Designing an antibody against proteinase inhibitor I13

An aspartate sits in a loop of proteinase inhibitor I13, a threonine away from another aspartate, where both chains of an antibody Fv reach it. The target comes from a flowering plant (Mesangiospermae), and the sequence shown may be one domain of the protein.

Target: MADQCEGKDSWPELLGAQGTVAKETIESENSLVKAEIVLEGTIVPINIRRQCDRVRVWVDTDGIVTRVPTIG

Starting design: VH: EVQLVQSGAEVKKPGESLKISCKGSGYDFSLSSIGWVRQMPGKGLEWMGIIRLYIDFIRYSPSFQGQVTISADKSITTAYLQWSSLKASDTAMYYCARSRRLIPRPGSDLWGQGTLVTVSS VL: DIVMTQTPLSSPVTLGQPASISCRSSQSLFIPNLGNRLSWLQQRPGQPPRLLIYEASKRASGVPDRFSGSGAGTDFTLKISRVEAEDVGVYYCMQNFEPPYTFGGGTKVEIK

The two are predicted to dock like this:
Amino acid sequence: MADQCEGKDSWPELLGAQGTVAKETIESENSLVKAEIVLEGTIVPINIRRQCDRVRVWVDTDGIVTRVPTIG
Amino acid sequence: EVQLVQSGAEVKKPGESLKISCKGSGYDFSLSSIGWVRQMPGKGLEWMGIIRLYIDFIRYSPSFQGQVTISADKSITTAYLQWSSLKASDTAMYYCARSRRLIPRPGSDLWGQGTLVTVSS
Amino acid sequence: DIVMTQTPLSSPVTLGQPASISCRSSQSLFIPNLGNRLSWLQQRPGQPPRLLIYEASKRASGVPDRFSGSGAGTDFTLKISRVEAEDVGVYYCMQNFEPPYTFGGGTKVEIK
């Protein structure tokens, strides 16, 4: 299975950024993805394959990015 | 016995250095953050900055950037606030406050008792 | 920076009567999936601040149900349904929508 996604697929520079700023940045730098803010501790579906149109922006209770945002 | 215990009151002269501490106990310190809040005599609360231990990030309020240093030592579950050269205008009560990473937990849900810093000639 | 404006500055109340404190932010504090990033703190005389309400309306652990928070976006209210002597102190709203986190100027609740 090909897992190659088009465009920028990782945002290490957004660790510790405010989540809404991170969402805006991600969507502006890759127009093919939708960024979704997800609070740490939320149970999400397990994916076997990488979802090339989605970035989960994991945040703490202050809305601060806690994981490097990546496509999947 | 979940608590934040701050170091004792300090009386200092302008130009002296100071490092005050905030020790967390009874919980997983490394899964939390410690914010620092100043309260000048008779005044309200001012957010100074925060250290997020689960991502090792420090953020300062612009008003305090370059004026103080925030740090921590996870091995002794202690956060620090430090001045290299105190001014009389640094006279205030300083609080530490915990926030935690995971739901269902509110932010700033635990506060230290405060450290009074007096800087006078 | 987000400006937090509290009214009134002082709220003298008769024991057993309600108190109402307003907090207005210079921009919306709402984040989808996180709610309104607004907290209420109580500072009793000579004590550190204490968290009362988070996410505009959720009571922190150990906070009596006479305290309630409401509002959304830019307008928020803290209510004390029946003021008790132990409720004397200064109340602050605080936003954690974006750094630098900012507080309202405080409202002193006192018994008249």

Every structure and outcome here is computed, and none has been confirmed by experiment. Antibody residues carry H: for the heavy chain or L: for the light chain, target residues have no prefix, and numbering runs sequentially along each chain.

That aspartate is D62, and its neighbors are D60 and T61. The site is mostly loops, with another acidic residue at E40 and nonpolar side chains at L15, I37, L39 and I64. Each mutant is built on and compared with the current lead, which at first is the starting design.

1. H:R52Y replaces a CDR-H2 arginine that forms salt bridges with D60 and D62 and rests against I64. The mutant is a far poorer predicted binder. It has no reliable modelled pose to inspect, but a neutral tyrosine presumably cannot stand in for a positive charge beside the aspartates.

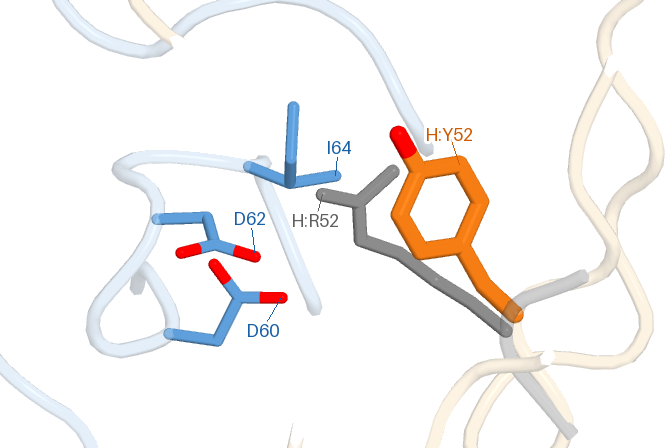
H:R52Y, with the old side chain in gray, the new one in orange, and target residues D60, D62 and I64 in blue. Here and below, any dashes link polar atoms that lie close in one sampled model; the description keeps to bonds found in a majority of the models.

2. H:L102S changes a CDR-H3 leucine that lies against E40. This is a better predicted binder and becomes the current lead. Serine keeps the E40 contact, while H:R101 comes near the like-charged R67. A small polar side chain may suit the edge of a glutamate better than a greasy one.

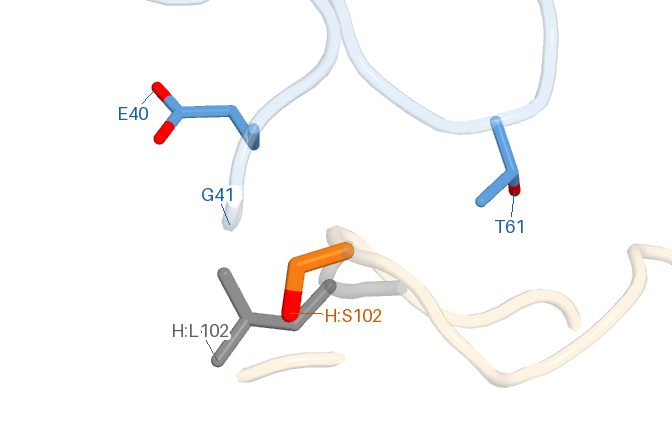
H:L102S beside target residues E40, G41 and T61.

3. L:N33V removes a CDR-L1 asparagine that hydrogen-bonds to the backbone of I37. Predicted binding is about the same, so the lead stays. Valine only grazes I37, and among other shifts L:P99 meets Q18 while L:F97 loses its backbone hydrogen bond there. The gains and losses may cancel.

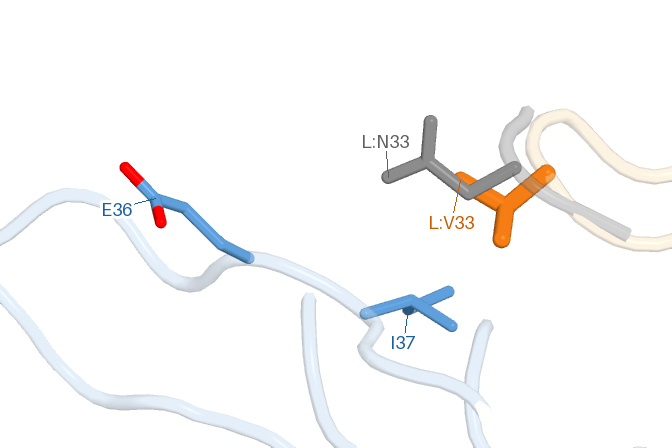
L:N33V with target residues E36 and I37.

4. H:F57M/L:N96Q alters a CDR-H2 phenylalanine lying on L15 and G16, and a CDR-L3 asparagine that hydrogen-bonds to D62 and the T61 backbone. The mutant is expected to be a weaker binder. Methionine keeps the ring's contacts, while glutamine holds D62 but loses T61. The longer amide may fit less well, though neither mutation is tested alone.

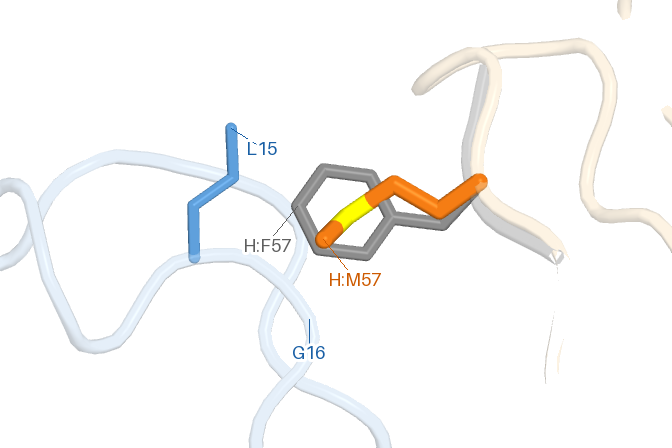
H:F57M next to target residues L15 and G16.

5. H:F57V/L:N33V puts valine in place of both the phenylalanine on L15 and G16 and the asparagine bonded to I37. The result is a better predicted binder, and both mutations pass into the current lead. The valines touch the target only lightly, and H:R101 loses its salt bridge to E40 along with its proximity to R67. Since L:N33V alone is neutral, the gain probably comes from H:F57V or the pairing, but the contacts offer no clear reason.

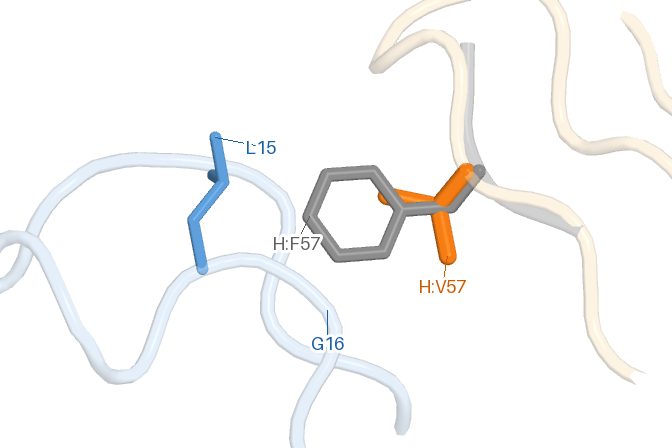
H:F57V next to target residues L15 and G16.

6. H:R100M swaps a CDR-H3 arginine whose backbone hydrogen-bonds to T61. Expected to be a stronger binder, this mutant takes over as the current lead. Methionine only brushes T61, and neighboring H:R101 trades its own backbone bond with T61 for contact with T66. The benefit may be indirect, perhaps from easing charge crowding in an arginine-rich loop.

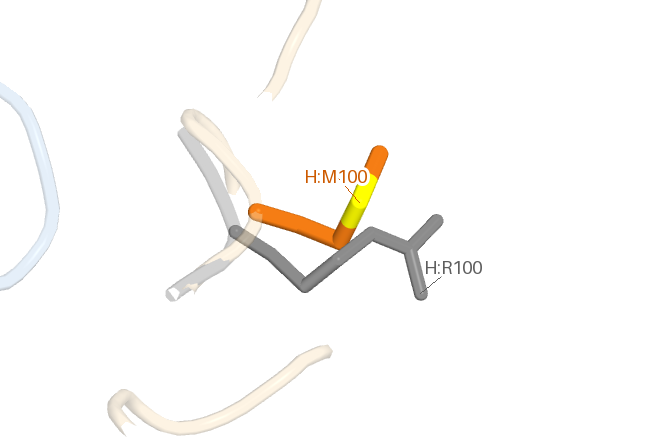
H:R100M, with no target residue close enough to be drawn.

7. H:R52Y, now on the updated lead, again replaces the arginine that pairs with D60 and D62 and touches I64. It is expected to be a much weaker binder. Tyrosine still reaches I64, but the salt bridges are gone, which suggests that nonpolar contact alone is not enough here.

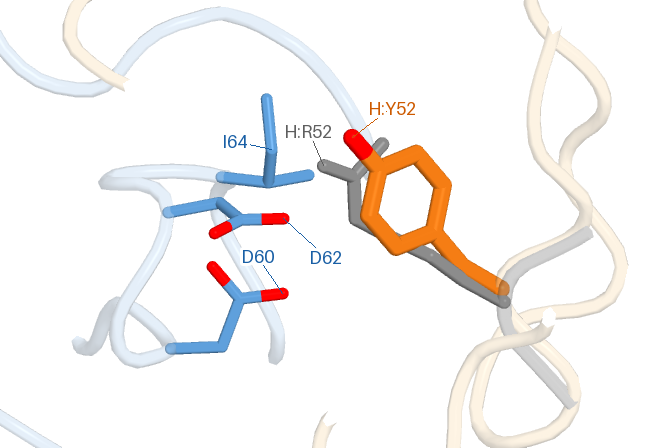
H:R52Y among target residues D60, D62 and I64.

8. H:I55H changes a CDR-H2 isoleucine nestled against L15 and T66. This makes a far poorer predicted binder. Histidine keeps those contacts and even adds a hydrogen bond to the V65 backbone, so the contacts do not explain the drop. One possibility is that stripping water from the polar ring costs more than the new bond returns.

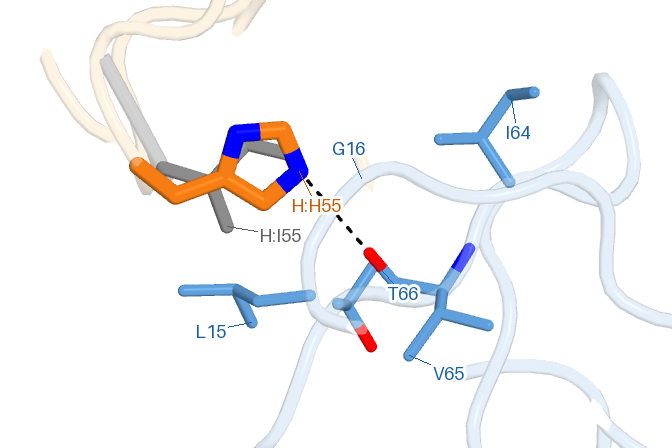
H:I55H with target residues L15, V65 and T66 and their neighbors.

9. L:E98D shortens a CDR-L3 glutamate that just reaches Q18. The mutant is an equally good predicted binder, or nearly so, and is not carried forward. Aspartate hydrogen-bonds to Q18, as does the backbone of L:F97. Such bonds may add little when water can supply similar ones.

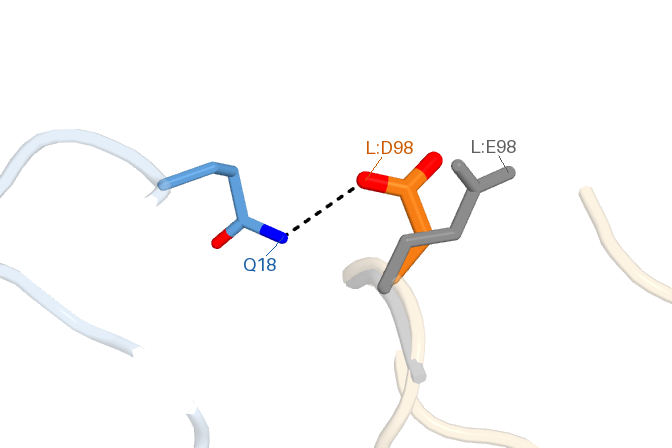
L:E98D beside target residue Q18.

10. L:N96D puts an acid in place of the amide that bonds to D62 and the T61 backbone. A much weaker binder is expected. The hydrogen bonds disappear, the new carboxylate sits close to D62, and L:Y101 loses touch with that residue. Because the shape hardly changes, charge repulsion and the loss of a hydrogen-bond donor are the likely causes.

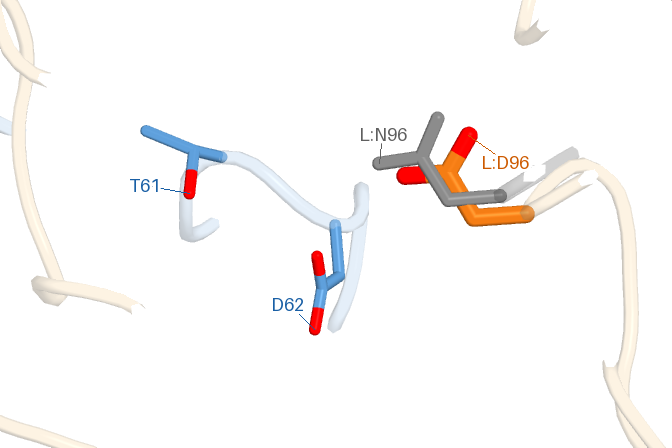
L:N96D facing target residues T61 and D62.

11. H:R52K/H:I103L makes conservative swaps at the arginine on D60, D62 and I64, and at a CDR-H3 isoleucine that contacts L39 and G41 and bonds backbone to backbone with E40. Together they give a far poorer predicted binder. Both new residues retain their predecessors' contacts, leaving no obvious cause. The geometry of arginine's charged group or isoleucine's branching may matter, but the effects cannot be separated.

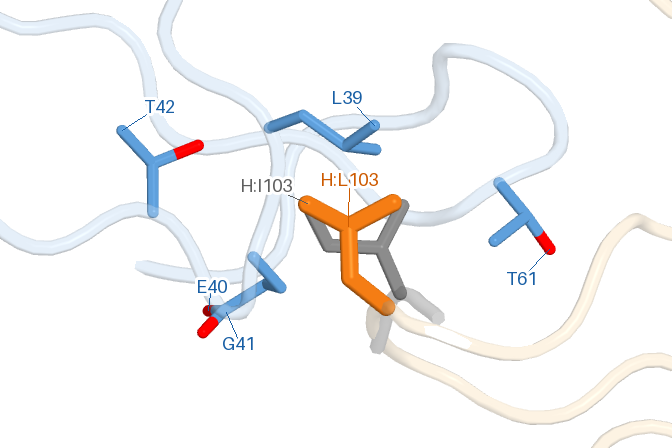
H:I103L along target residues L39, E40 and G41.

12. L:L34M/L:N96R changes a CDR-L1 leucine resting on L39 and the asparagine bonded to T61 and D62. The mutant is a poorer predicted binder. Methionine extends its reach to T61 and G63, while arginine forms a salt bridge with D62 but lacks the T61 backbone bond. That bond is also missing in mutants 4 and 10, making it a plausible cause, although L:L34M could contribute.

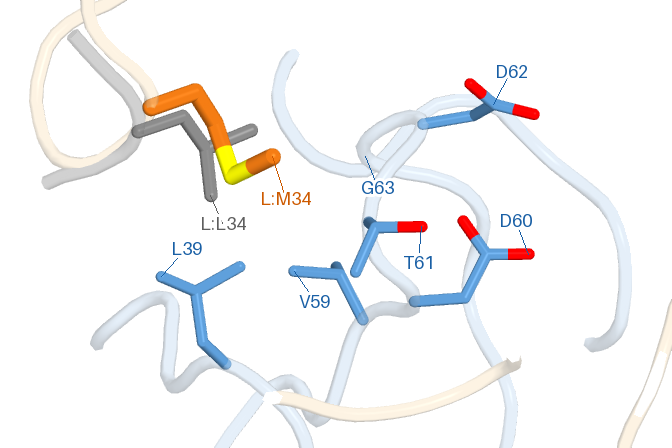
L:L34M near target residues L39, T61 and G63.

13. H:Y54W enlarges a CDR-H2 tyrosine that hydrogen-bonds to D60 and lies against D60 and T66. This one is expected to be a far weaker binder. Tryptophan touches the same residues without the hydrogen bond, and H:I55 loses contact with T66. The tyrosine hydroxyl probably matters, and the bigger ring may also disturb its neighbor.

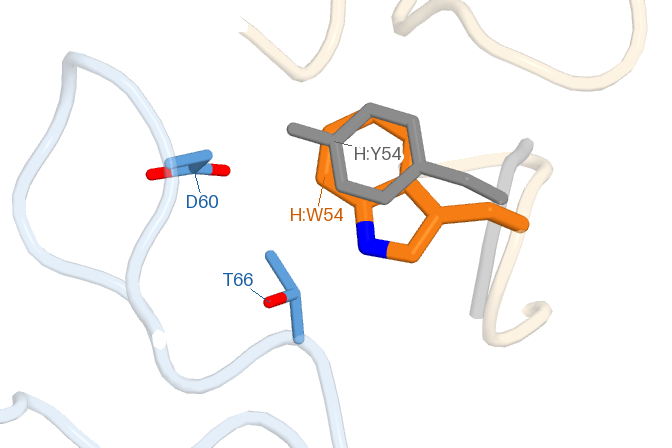
H:Y54W against target residues D60 and T66.

14. L:I31H replaces a CDR-L1 isoleucine in glancing contact with the helical residue T20. Expected binding is essentially unchanged, and the current lead stands. Histidine settles against T20 and I37, and L:L34 picks up V59. Extra contact in this area seems to count for little.

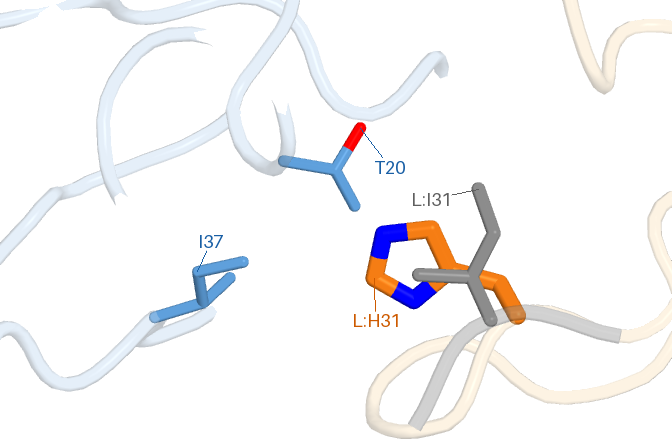
L:I31H with target residues T20 and I37.

15. H:S102L returns the serine beside E40 to leucine. The reversal yields a far poorer predicted binder. Leucine still touches E40, but H:R101 shifts its packing from E40 and T66 to D60, and H:I103 comes off L39. In line with mutant 2, a small polar residue here appears to help the loop seat itself.

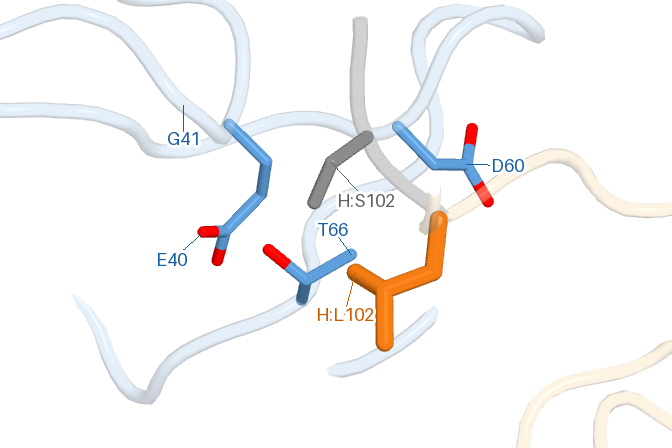
H:S102L with target residues E40, G41, D60 and T66.

16. H:S33G/H:R52Y changes a CDR-H1 serine with no consistent target contact, along with the arginine on D60, D62 and I64. The combination is expected to be a much weaker binder. Glycine makes no lasting contact either, and tyrosine keeps only I64. Given mutants 1 and 7, the missing salt bridges probably account for the loss, and glycine offers no rescue.

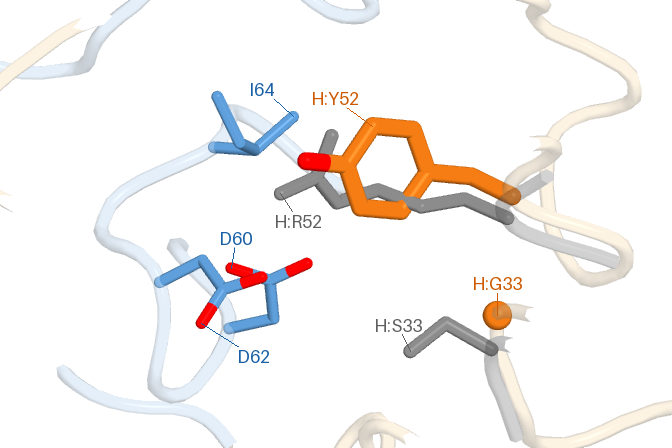
H:S33G/H:R52Y with target residues D60, D62 and I64.

17. H:M100T puts a short, branched residue in place of the methionine that skims T61. It is a poorer predicted binder. Threonine touches T61 just as lightly, so direct contacts say little. Methionine outperforms both arginine and threonine, hinting that a long, uncharged side chain supports the shape of CDR-H3.

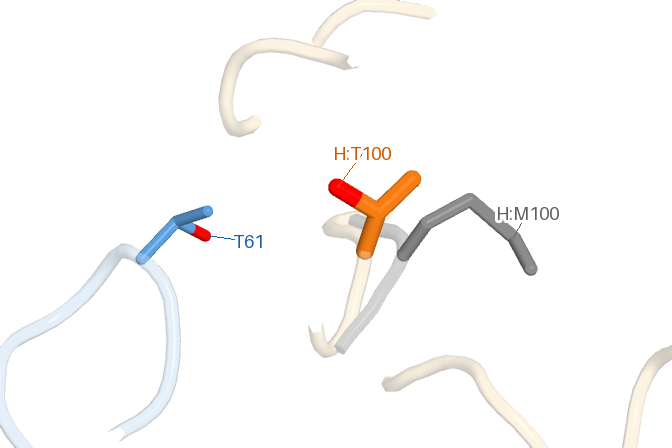
H:M100T near target residue T61.

18. L:R37S trims a CDR-L1 arginine that hydrogen-bonds to the T61 backbone. The mutant is expected to be a weaker binder. Serine makes no stable contact with the target, most likely because it is too short to span the gap.

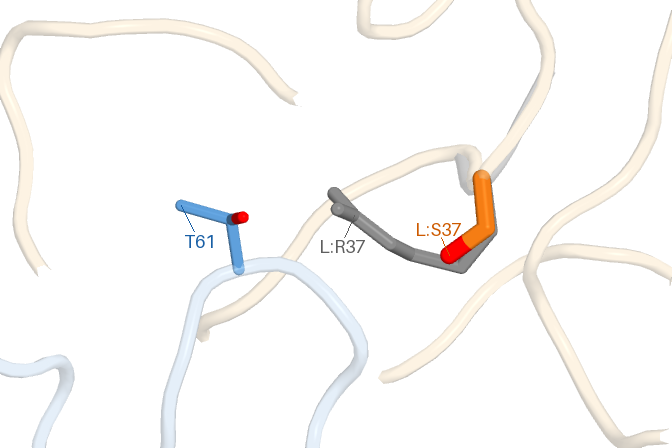
L:R37S with target residue T61.

The best design overall is mutant 6, which carries H:F57V/H:R100M/H:L102S/L:N33V. It is a far better predicted binder than the starting design, and its interface is modelled with confidence.

Final design: VH: EVQLVQSGAEVKKPGESLKISCKGSGYDFSLSSIGWVRQMPGKGLEWMGIIRLYIDVIRYSPSFQGQVTISADKSITTAYLQWSSLKASDTAMYYCARSMRSIPRPGSDLWGQGTLVTVSS VL: DIVMTQTPLSSPVTLGQPASISCRSSQSLFIPVLGNRLSWLQQRPGQPPRLLIYEASKRASGVPDRFSGSGAGTDFTLKISRVEAEDVGVYYCMQNFEPPYTFGGGTKVEIK

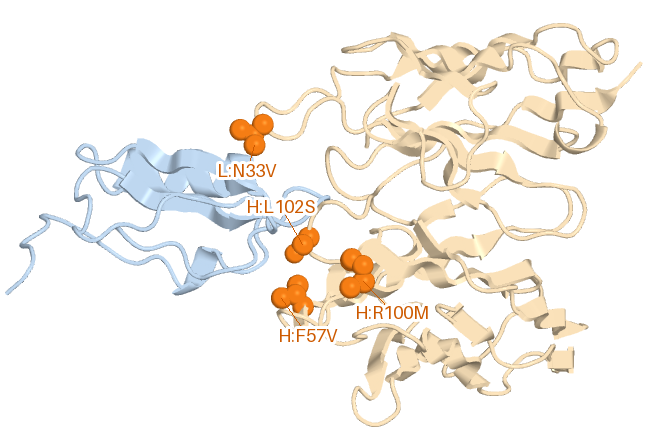
The whole final complex, with the target in pale blue, the binder in pale orange, and side chains that differ from the start as orange spheres.

The predictions favor a binder that meets the target's D60, T61 and D62 with well-matched polar side chains. That means arginine at H:52 to pair with the aspartates, tyrosine at H:54 to hydrogen-bond to D60, asparagine at L:96 to link T61 and D62, and arginine at L:37 to reach the T61 backbone. Beside this core, they favor a nonpolar isoleucine at H:55 against L15 and T66.

In CDR-H3, the preferred arrangement has a long, neutral methionine at H:100 and a small serine at H:102, with H:R101 pairing with E40 and H:I103 lying along L39 and G41. Valines at H:57 and L:33 help as a pair, while L:31 and L:98 tolerate the substitutions tried.

The changes to avoid are removing the positive charge at H:52, placing an acid next to D62, and putting tryptophan at H:54, histidine at H:55 or leucine at H:102. Even the conservative pair H:R52K/H:I103L is costly, and an added contact does not by itself make a better predicted binder.